The starting design was a 63-residue helical minibinder directed at the bacteriophage T5 Orf172 DNA-binding domain-containing protein, and it sat against the target through its second and third helices and the loop between them. All structures and binding effects described here came from computation, not experiment.

Target sequence: MSKEQALPGPCTLCGGTVGARGDDSWRCASCGWRYGDVPDADLPLPRIDIVYYIRFDRRVKIGTSRRPRQRLASIRHDELLAFERGGRPVEQQRHREFASVREGGEWFTLTDDLRTHVDALRREGEPWLLYGRWLSNALRGLDAS

Starting design: VDYIEAFRQKERVTFAEYQEVLDLIKEALYGKDYDDLTPEEKAELQRMDDELFRIYKEKKAAQ

The predicted pose of the binder on its target:
């Protein structure tokens, strides 16, 4: 098993610069995309809906997006805490789950219970790594079909 | 515009109230999720967010 190292160049899919070297190939550490593979430009980008958790001071916004890079750039936050795969139904479930600590809008007090939830999501991986892996897997599925 | 002026008239505000006003504006003007807005609509919403945040900061500083 190879240690993480600098990729020979930026990842074609996500732009990441760190990779893991296998026998005959590199894979991006951020998204898992095989270095050098080029997505078919004629295929539409797969839709990946996520629920995001962002912090501003001691409060967390729980929201959903299919374009998280653009969406998070538009929202004031101190920190990206986690991503969870899913869209509006998952978001609504989480809003109900944490309703007792809702401060208003989609913002919730960062309690120990919410921190525990975020920590569980992060054990699966860093948010942008997970997003990249979901996107990478979906793109490979489209190419295989 | 009425939502921003209503927010300006409040003596005290919280971060959550500022965010709720922004959501109300988005719903009243466009009735769509953020991801479905056009670039022009996103730019207009951003300008209103900037104004609301400026008002919010002024009120917090006065407290």
């Amino acid at each position: 098993m190879s240690k993480e190292q600098a990729l020979p160049g930026p990842c074609t899919l996500c732009g990441g610069t760190v990779g893991a070297r296998g026998d005959d190939s590199w894979r991006c550490a951020s998204c898992g995309w095989r270095y050098g593979d080029v997505p078919d430009a004629d295929l539409p980008l797969p839709r990946i809906d996520i629920v995001y958790y962002i912090r501003f001071d001691r409060r967390v916004k729980i929201g959903t997006s299919r374009r998280p890079r653009q969406r998070l750039a538009s929202i004031r936050h101190d920190e990206l805490l986690a991503f969870e795969r899913g869209g509006r139904p998952v978001e609504q479930q989480r809003h109900r789950e944490f309703a007792s600590v809702r401060e208003g809008g989609e913002w919730f007090t960062l309690t120990d219970d919410l921190r525990t939830h975020v920590d569980a999501l992060r054990r699966e991986g860093e948010p942008w790594l997970l997003y990249g892996r979901w996107l990478s897997n979906a793109l490979r599925g489209l190419d295989a079909s | 515009v009425d939502y921003i002026e209503a927010f300006r008239q409040k003596e005290r505000v919280t971060f959550a109230e500022y965010q709720e006003v922004l959501d109300l504006i988005k719903e009243a003007l466009y009735g769509k999720d953020y991801d479905d807005l056009t670039p022009e609509e996103k730019a207009e919403l951003q300008r209103m967010d900037d104004e609301l945040f400026r008002i919010y900061k002024e009120k917090k500083a006065a407290q």

On binder helix 2, Phe15 and Gln19 lay against target Trp107, with Phe15 also reaching target Phe56 and Arg59, while Ala16 and Glu20 faced the target's Glu103–Gly105 loop. The binder's loop met target Ser65, Arg66, Arg71, Ser74 and Arg88. Binder Tyr18 and helix 3 residues Asp49, Asp50 and Phe53 surrounded target Arg76. Each mutant was compared with its parent, the best design up to that point.

The first mutant combined phenylalanine 15 to tyrosine, aspartate 35 to glutamate and aspartate 49 to serine, and was predicted to hold the target far more weakly. No reliable pose emerged. Asp35, in the binder's loop, had hydrogen-bonded to target Ser65 and Arg66, an arrangement a longer side chain might upset, and serine could not replace Asp49's salt bridge to target Arg76.

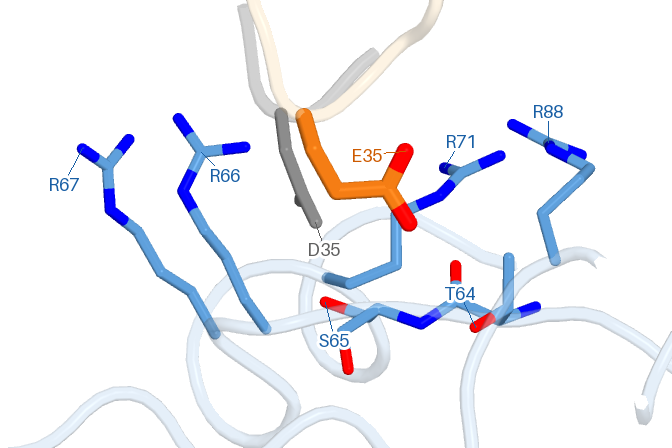
Aspartate 35 to glutamate, overlaid on the parent's pose near target Ser65 and Arg66, with the old side chain gray, the new one orange and target residues blue. Here and below, any dashes link polar atoms that lie close in one sampled model; only those that persist from model to model count as bonds in the text.

Phenylalanine 15 to leucine, glutamine 19 to methionine and phenylalanine 53 to tyrosine were likely detrimental to binding. Leu15 touched only target Phe56, and Met19 gave up the hydrogen bond to target Trp107. Tyr53 stayed against target Arg76, but helix 2 lost contacts with the target's glycine loop.

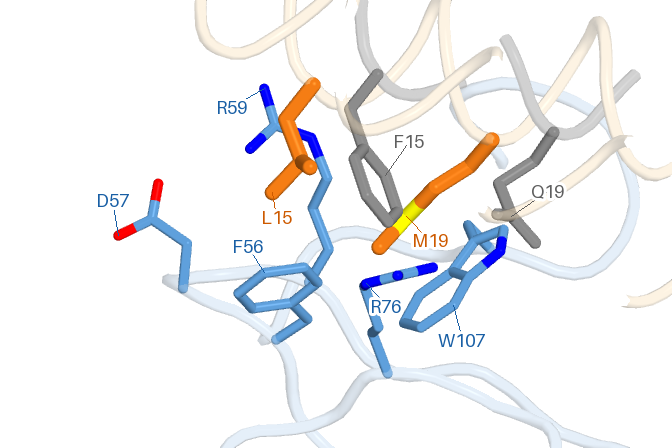
Phenylalanine 15 to leucine and glutamine 19 to methionine, with target Phe56, Arg59 and Trp107.

With aspartate 33 to glutamate, leucine 37 to methionine and phenylalanine 53 to tryptophan, predicted binding was enhanced, and this mutant became the parent. In the binder's loop, Glu33 kept the salt bridge to target Arg88 and Met37 made no lasting contact. Trp53 spanned target Arg76 and Phe56. Its broader ring plausibly helped, although no mutation was tested alone.

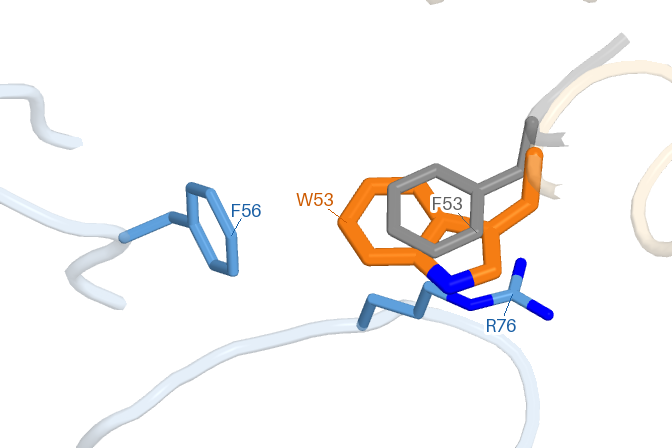
Phenylalanine 53 to tryptophan, with target Phe56 and Arg76.

Next came phenylalanine 15 to isoleucine, aspartate 35 to glutamine and glutamine 46 to glutamate, predicted to reduce binding sharply. The complex could not be placed with confidence. Gln46, on helix 3, had only grazed target Ser74, so the loss of Phe15's ring or Asp35's short acid seemed the likelier cause.

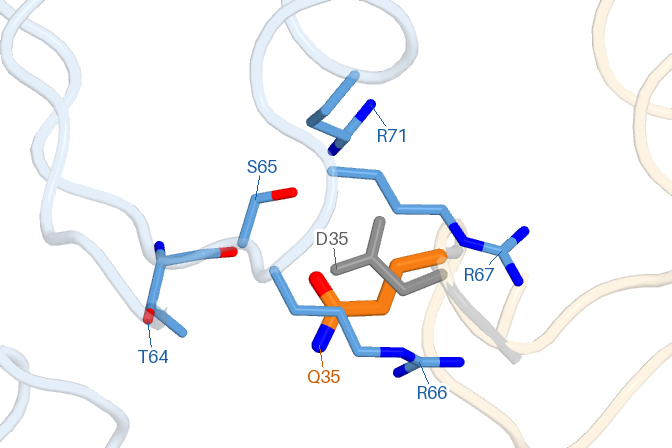
Aspartate 35 to glutamine, overlaid on the parent's pose near target Ser65 and Arg66.

The mutant carrying aspartate 35 to glutamate, lysine 42 to arginine and tryptophan 53 to phenylalanine was a much weaker predicted binder. Glu35 abandoned target Ser65 and Arg66 for Arg67, and Arg42, on helix 3, lost the lysine's hydrogen bond to target Gln70. Binder Glu33's salt bridge also disappeared. Phe53 kept both of the tryptophan's partners, which suggested trouble mainly around the binder's loop.

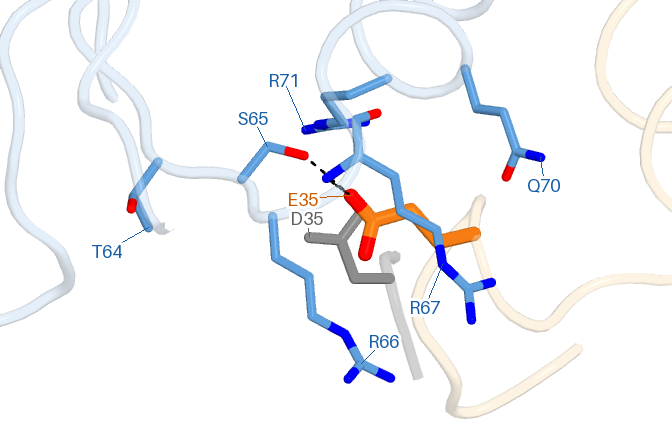
Aspartate 35 to glutamate, with target Ser65, Arg66 and Arg67.

With phenylalanine 15 to asparagine, glutamate 20 to glutamine and aspartate 23 to glutamate, all on helix 2, the target was expected to be held far more weakly. Small, polar Asn15 lost target Arg59 and Trp107, Gln20 only skimmed the target's glycines, and binder Gln19 lost its hydrogen bond. A new salt bridge from Glu23 to target Lys61 apparently could not compensate.

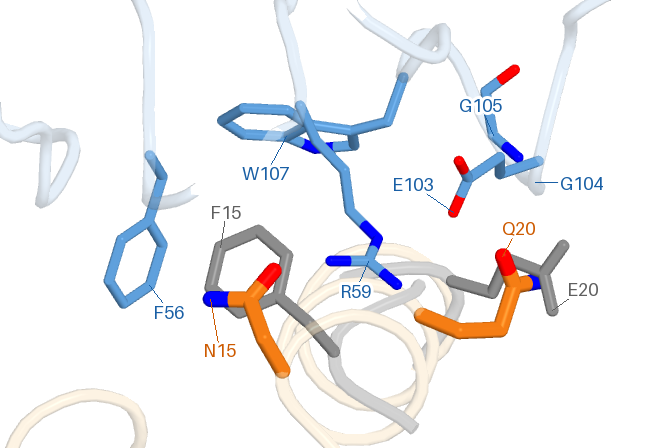
Phenylalanine 15 to asparagine and glutamate 20 to glutamine, with target Phe56, Gly104 and Trp107.

Glutamine 19 to glutamate, glutamate 20 to tyrosine and tryptophan 53 to phenylalanine were likely very harmful to binding. They gave no dependable pose. A charge beside target Trp107, a bulky ring against target Gly104 and a smaller ring at target Arg76 were all possible causes.

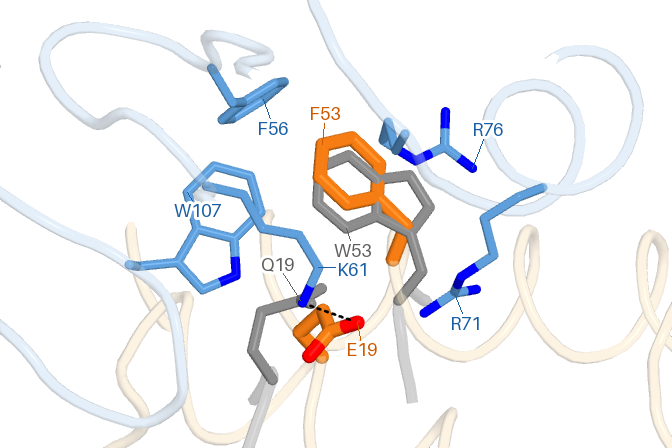
Glutamine 19 to glutamate and tryptophan 53 to phenylalanine, with target Phe56, Arg76 and Trp107.

After alanine 16 to arginine, tyrosine 18 to lysine and tyrosine 34 to tryptophan, predicted binding was greatly diminished. The binder's placement was uncertain. Lys18 put a positive charge where tyrosine had hydrogen-bonded to target Arg76. Arg16 may have crowded the target's glycine loop, and Trp34, in the binder's loop, may have been too large beside target Arg71 and Ser74.

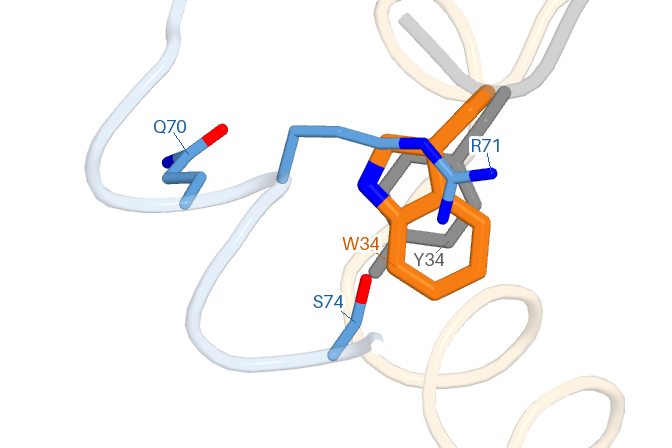
Tyrosine 34 to tryptophan, with target Gln70, Arg71 and Ser74.

For glutamate 20 to aspartate, lysine 42 to methionine and aspartate 50 to glutamate, the prediction was essentially no change in binding, and the parent stayed. Met42 traded the hydrogen bond to target Gln70 for contact with Ser74 and removed a positive charge near target Arg67. Glu50 still paired with target Arg76, while the shorter Asp20 slipped off target Gly104. Gains and losses may have cancelled.

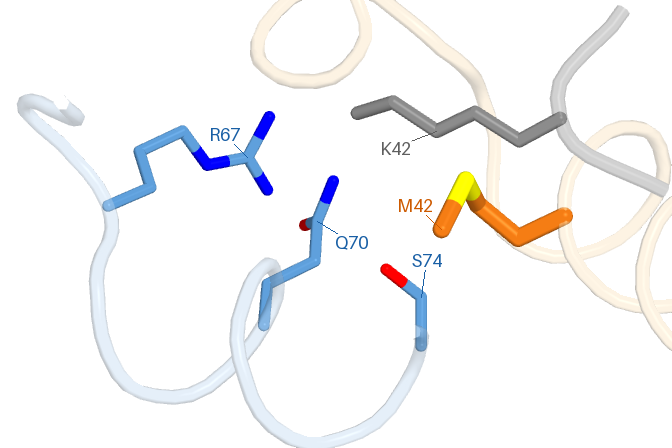
Lysine 42 to methionine, with target Arg67, Gln70 and Ser74.

The mutant with phenylalanine 15 to tyrosine, glutamate 20 to aspartate and aspartate 36 to glutamine was a far weaker predicted binder. It found no convincing pose. Asp20 had just been tolerated, so suspicion fell on Tyr15's added hydroxyl and on Gln36, which removed the binder loop's salt bridge to target Arg66.

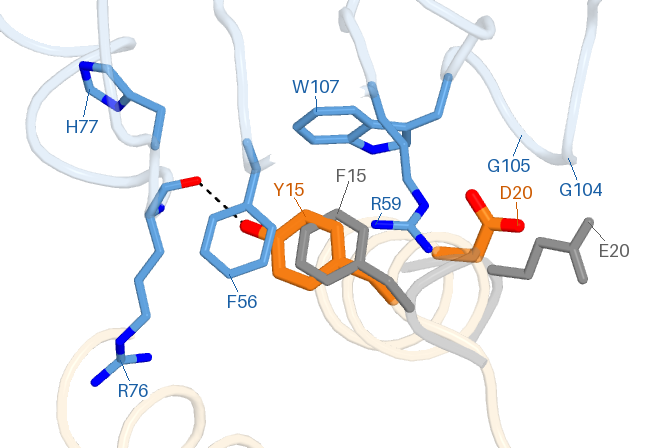
Phenylalanine 15 to tyrosine and glutamate 20 to aspartate, with target Phe56, Gly104 and Trp107.

Adopting glutamate 20 to leucine, aspartate 50 to histidine and tryptophan 53 to leucine was predicted to loosen the hold greatly. No trustworthy pose remained. Target Arg76 was deprived of both an acidic partner and an aromatic one, a plausible cause whatever Leu20 did near target Gly104.

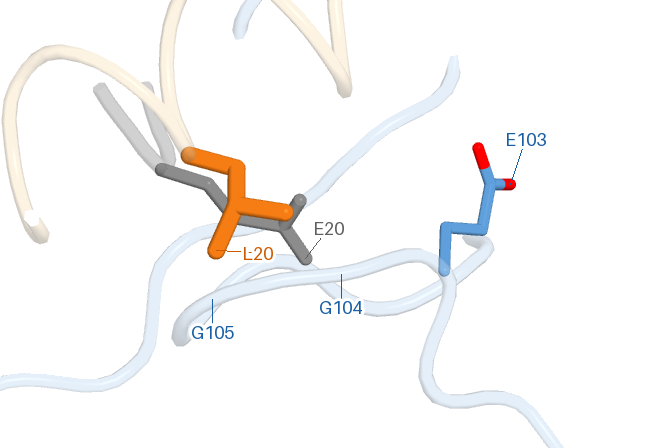
Glutamate 20 to leucine, with target Glu103, Gly104 and Gly105.

Alanine 6 to leucine, valine 21 to methionine and tyrosine 34 to histidine were likely beneficial for binding, and all were carried forward. His34 stayed against target Arg71 and added a hydrogen bond to Ser74, which a compact polar ring suits. Leu6 on helix 1 and Met21 on helix 2 made no steady target contact but may have supported the fold, so the credit could not be assigned.

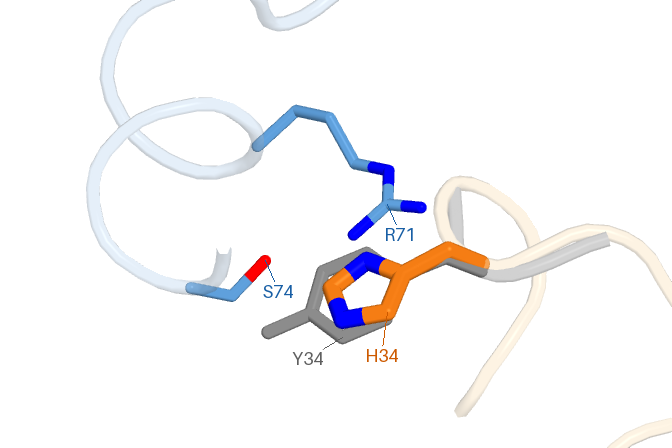
Tyrosine 34 to histidine, with target Arg71 and Ser74.

With glutamine 19 to serine, glutamate 20 to methionine and tyrosine 30 to phenylalanine, predicted binding was roughly preserved, and the parent was retained. Ser19 still hydrogen-bonded to target Trp107, and Met20 rested on target Gly104, suggesting that position 20 needed no charge. Position 30, on helix 2, remained outside the interface.

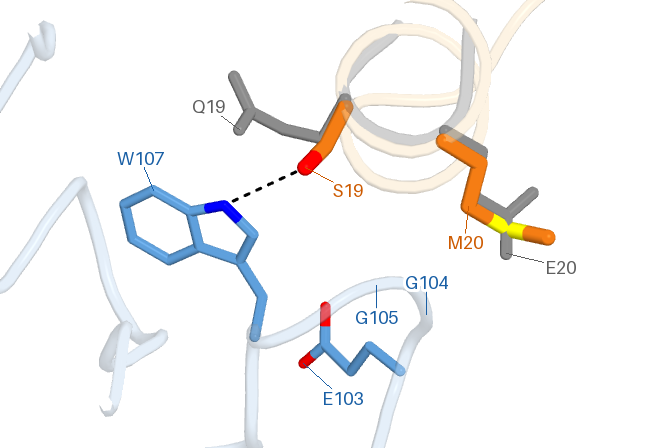
Glutamate 20 to methionine and glutamine 19 to serine, with target Gly104 and Trp107.

Next came phenylalanine 15 to glutamate, glutamate 33 to leucine and aspartate 50 to glutamine, predicted to reduce binding severely. The pose was unresolved. The mutations put a charge against the target's aromatic patch and removed acids that had paired with target Arg88 and Arg76.

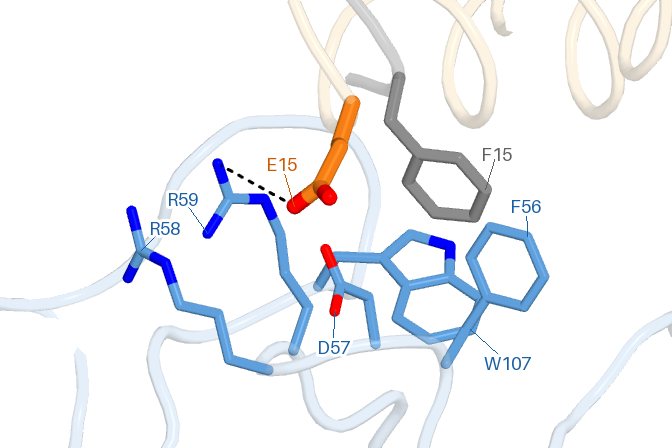
Phenylalanine 15 to glutamate, with target Phe56, Arg59 and Trp107.

The mutant combining aspartate 23 to arginine, glutamate 33 to phenylalanine and glutamine 46 to alanine was a much weaker predicted binder. It had no credible pose. Binder positions 23 and 46 had been marginal contacts, so losing the salt bridge to target Arg88 may have mattered, as may adding a positive charge against this arginine-rich surface.

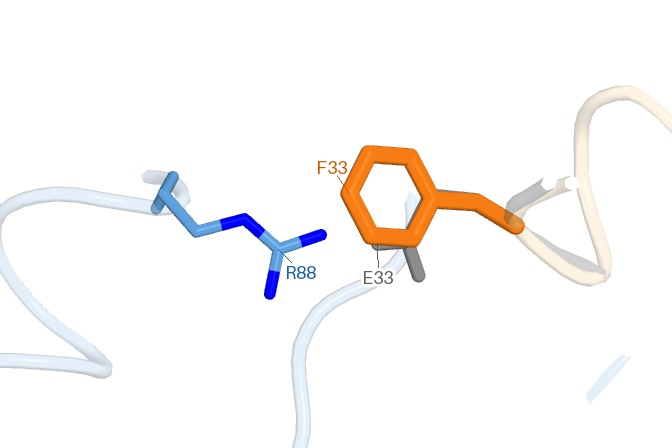
Glutamate 33 to phenylalanine, overlaid on the parent's pose near target Arg88.

With phenylalanine 15 to tyrosine, glutamine 19 to glutamate and histidine 34 to tyrosine, the target was expected to be held far more weakly. Glu19 lost the hydrogen bond to target Trp107, and Tyr34 the one to target Ser74. Tyr15, however, kept the phenylalanine's contacts and added a hydrogen bond to target Arg76's backbone, so the contacts did not fully explain the size of the drop.

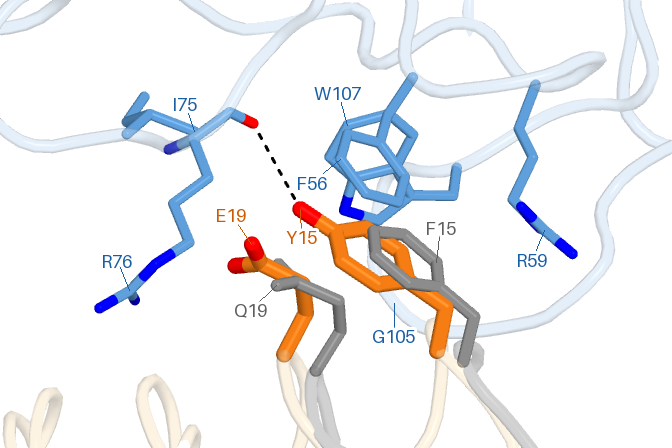
Phenylalanine 15 to tyrosine and glutamine 19 to glutamate, with target Phe56, Arg76 and Trp107.

Alanine 16 to valine, glutamine 19 to serine and glutamate 20 to methionine were likely beneficial for binding, and were kept. Where alanine had touched only target Glu103 in the parent, Val16 also reached Gly104 and Trp107. Ser19 held the hydrogen bond to target Trp107, and Met20 covered Gly104. Those two mutations had been neutral earlier, pointing to valine's added bulk, although that earlier mutant also carried Phe30.

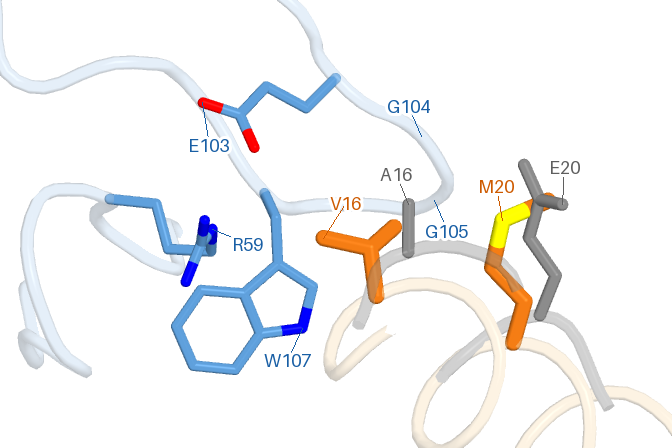
Alanine 16 to valine and glutamate 20 to methionine, with target Glu103, Gly104 and Trp107.

This last mutant was the best design overall, with a confidently modelled interface and far better predicted binding than the start. It had accumulated Leu6, Val16, Ser19, Met20, Met21, Glu33, His34, Met37 and Trp53.

Final design: VDYIELFRQKERVTFVEYSMMLDLIKEALYGKEHDDMTPEEKAELQRMDDELWRIYKEKKAAQ

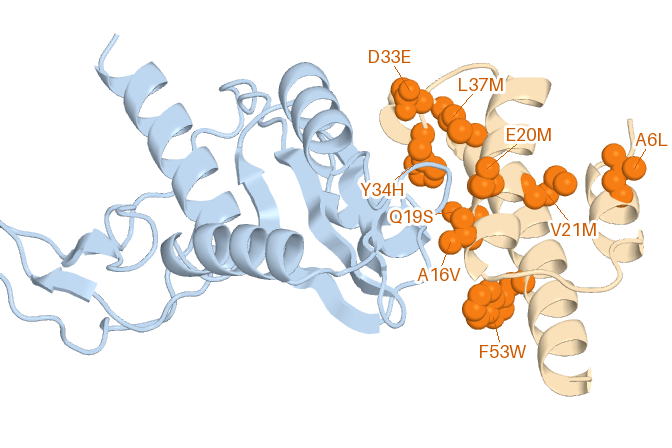
The whole final complex, with the target pale blue, the binder pale orange and side chains that differ from the start as orange spheres.

At the target's Phe56 and Trp107 patch and neighbouring glycine loop, the predictions favored phenylalanine at binder position 15, a small hydrophobic residue at 16 and a neutral hydrogen-bonding residue at 19, with some latitude at 20. Along the binder's loop they favored acids at 33 and 36 for target Arg88 and Arg66, aspartate specifically at 35 for target Ser65 and Arg66, and histidine at 34 for target Arg71 and Ser74. Around target Arg76 they favored tyrosine at 18, acids at 49 and 50, and tryptophan at 53. Replacing Phe15, lengthening Asp35, neutralizing the arginine-paired acids or adding positive charge always accompanied weaker predicted binding. These looked like the changes to avoid, though each was seen only alongside other mutations.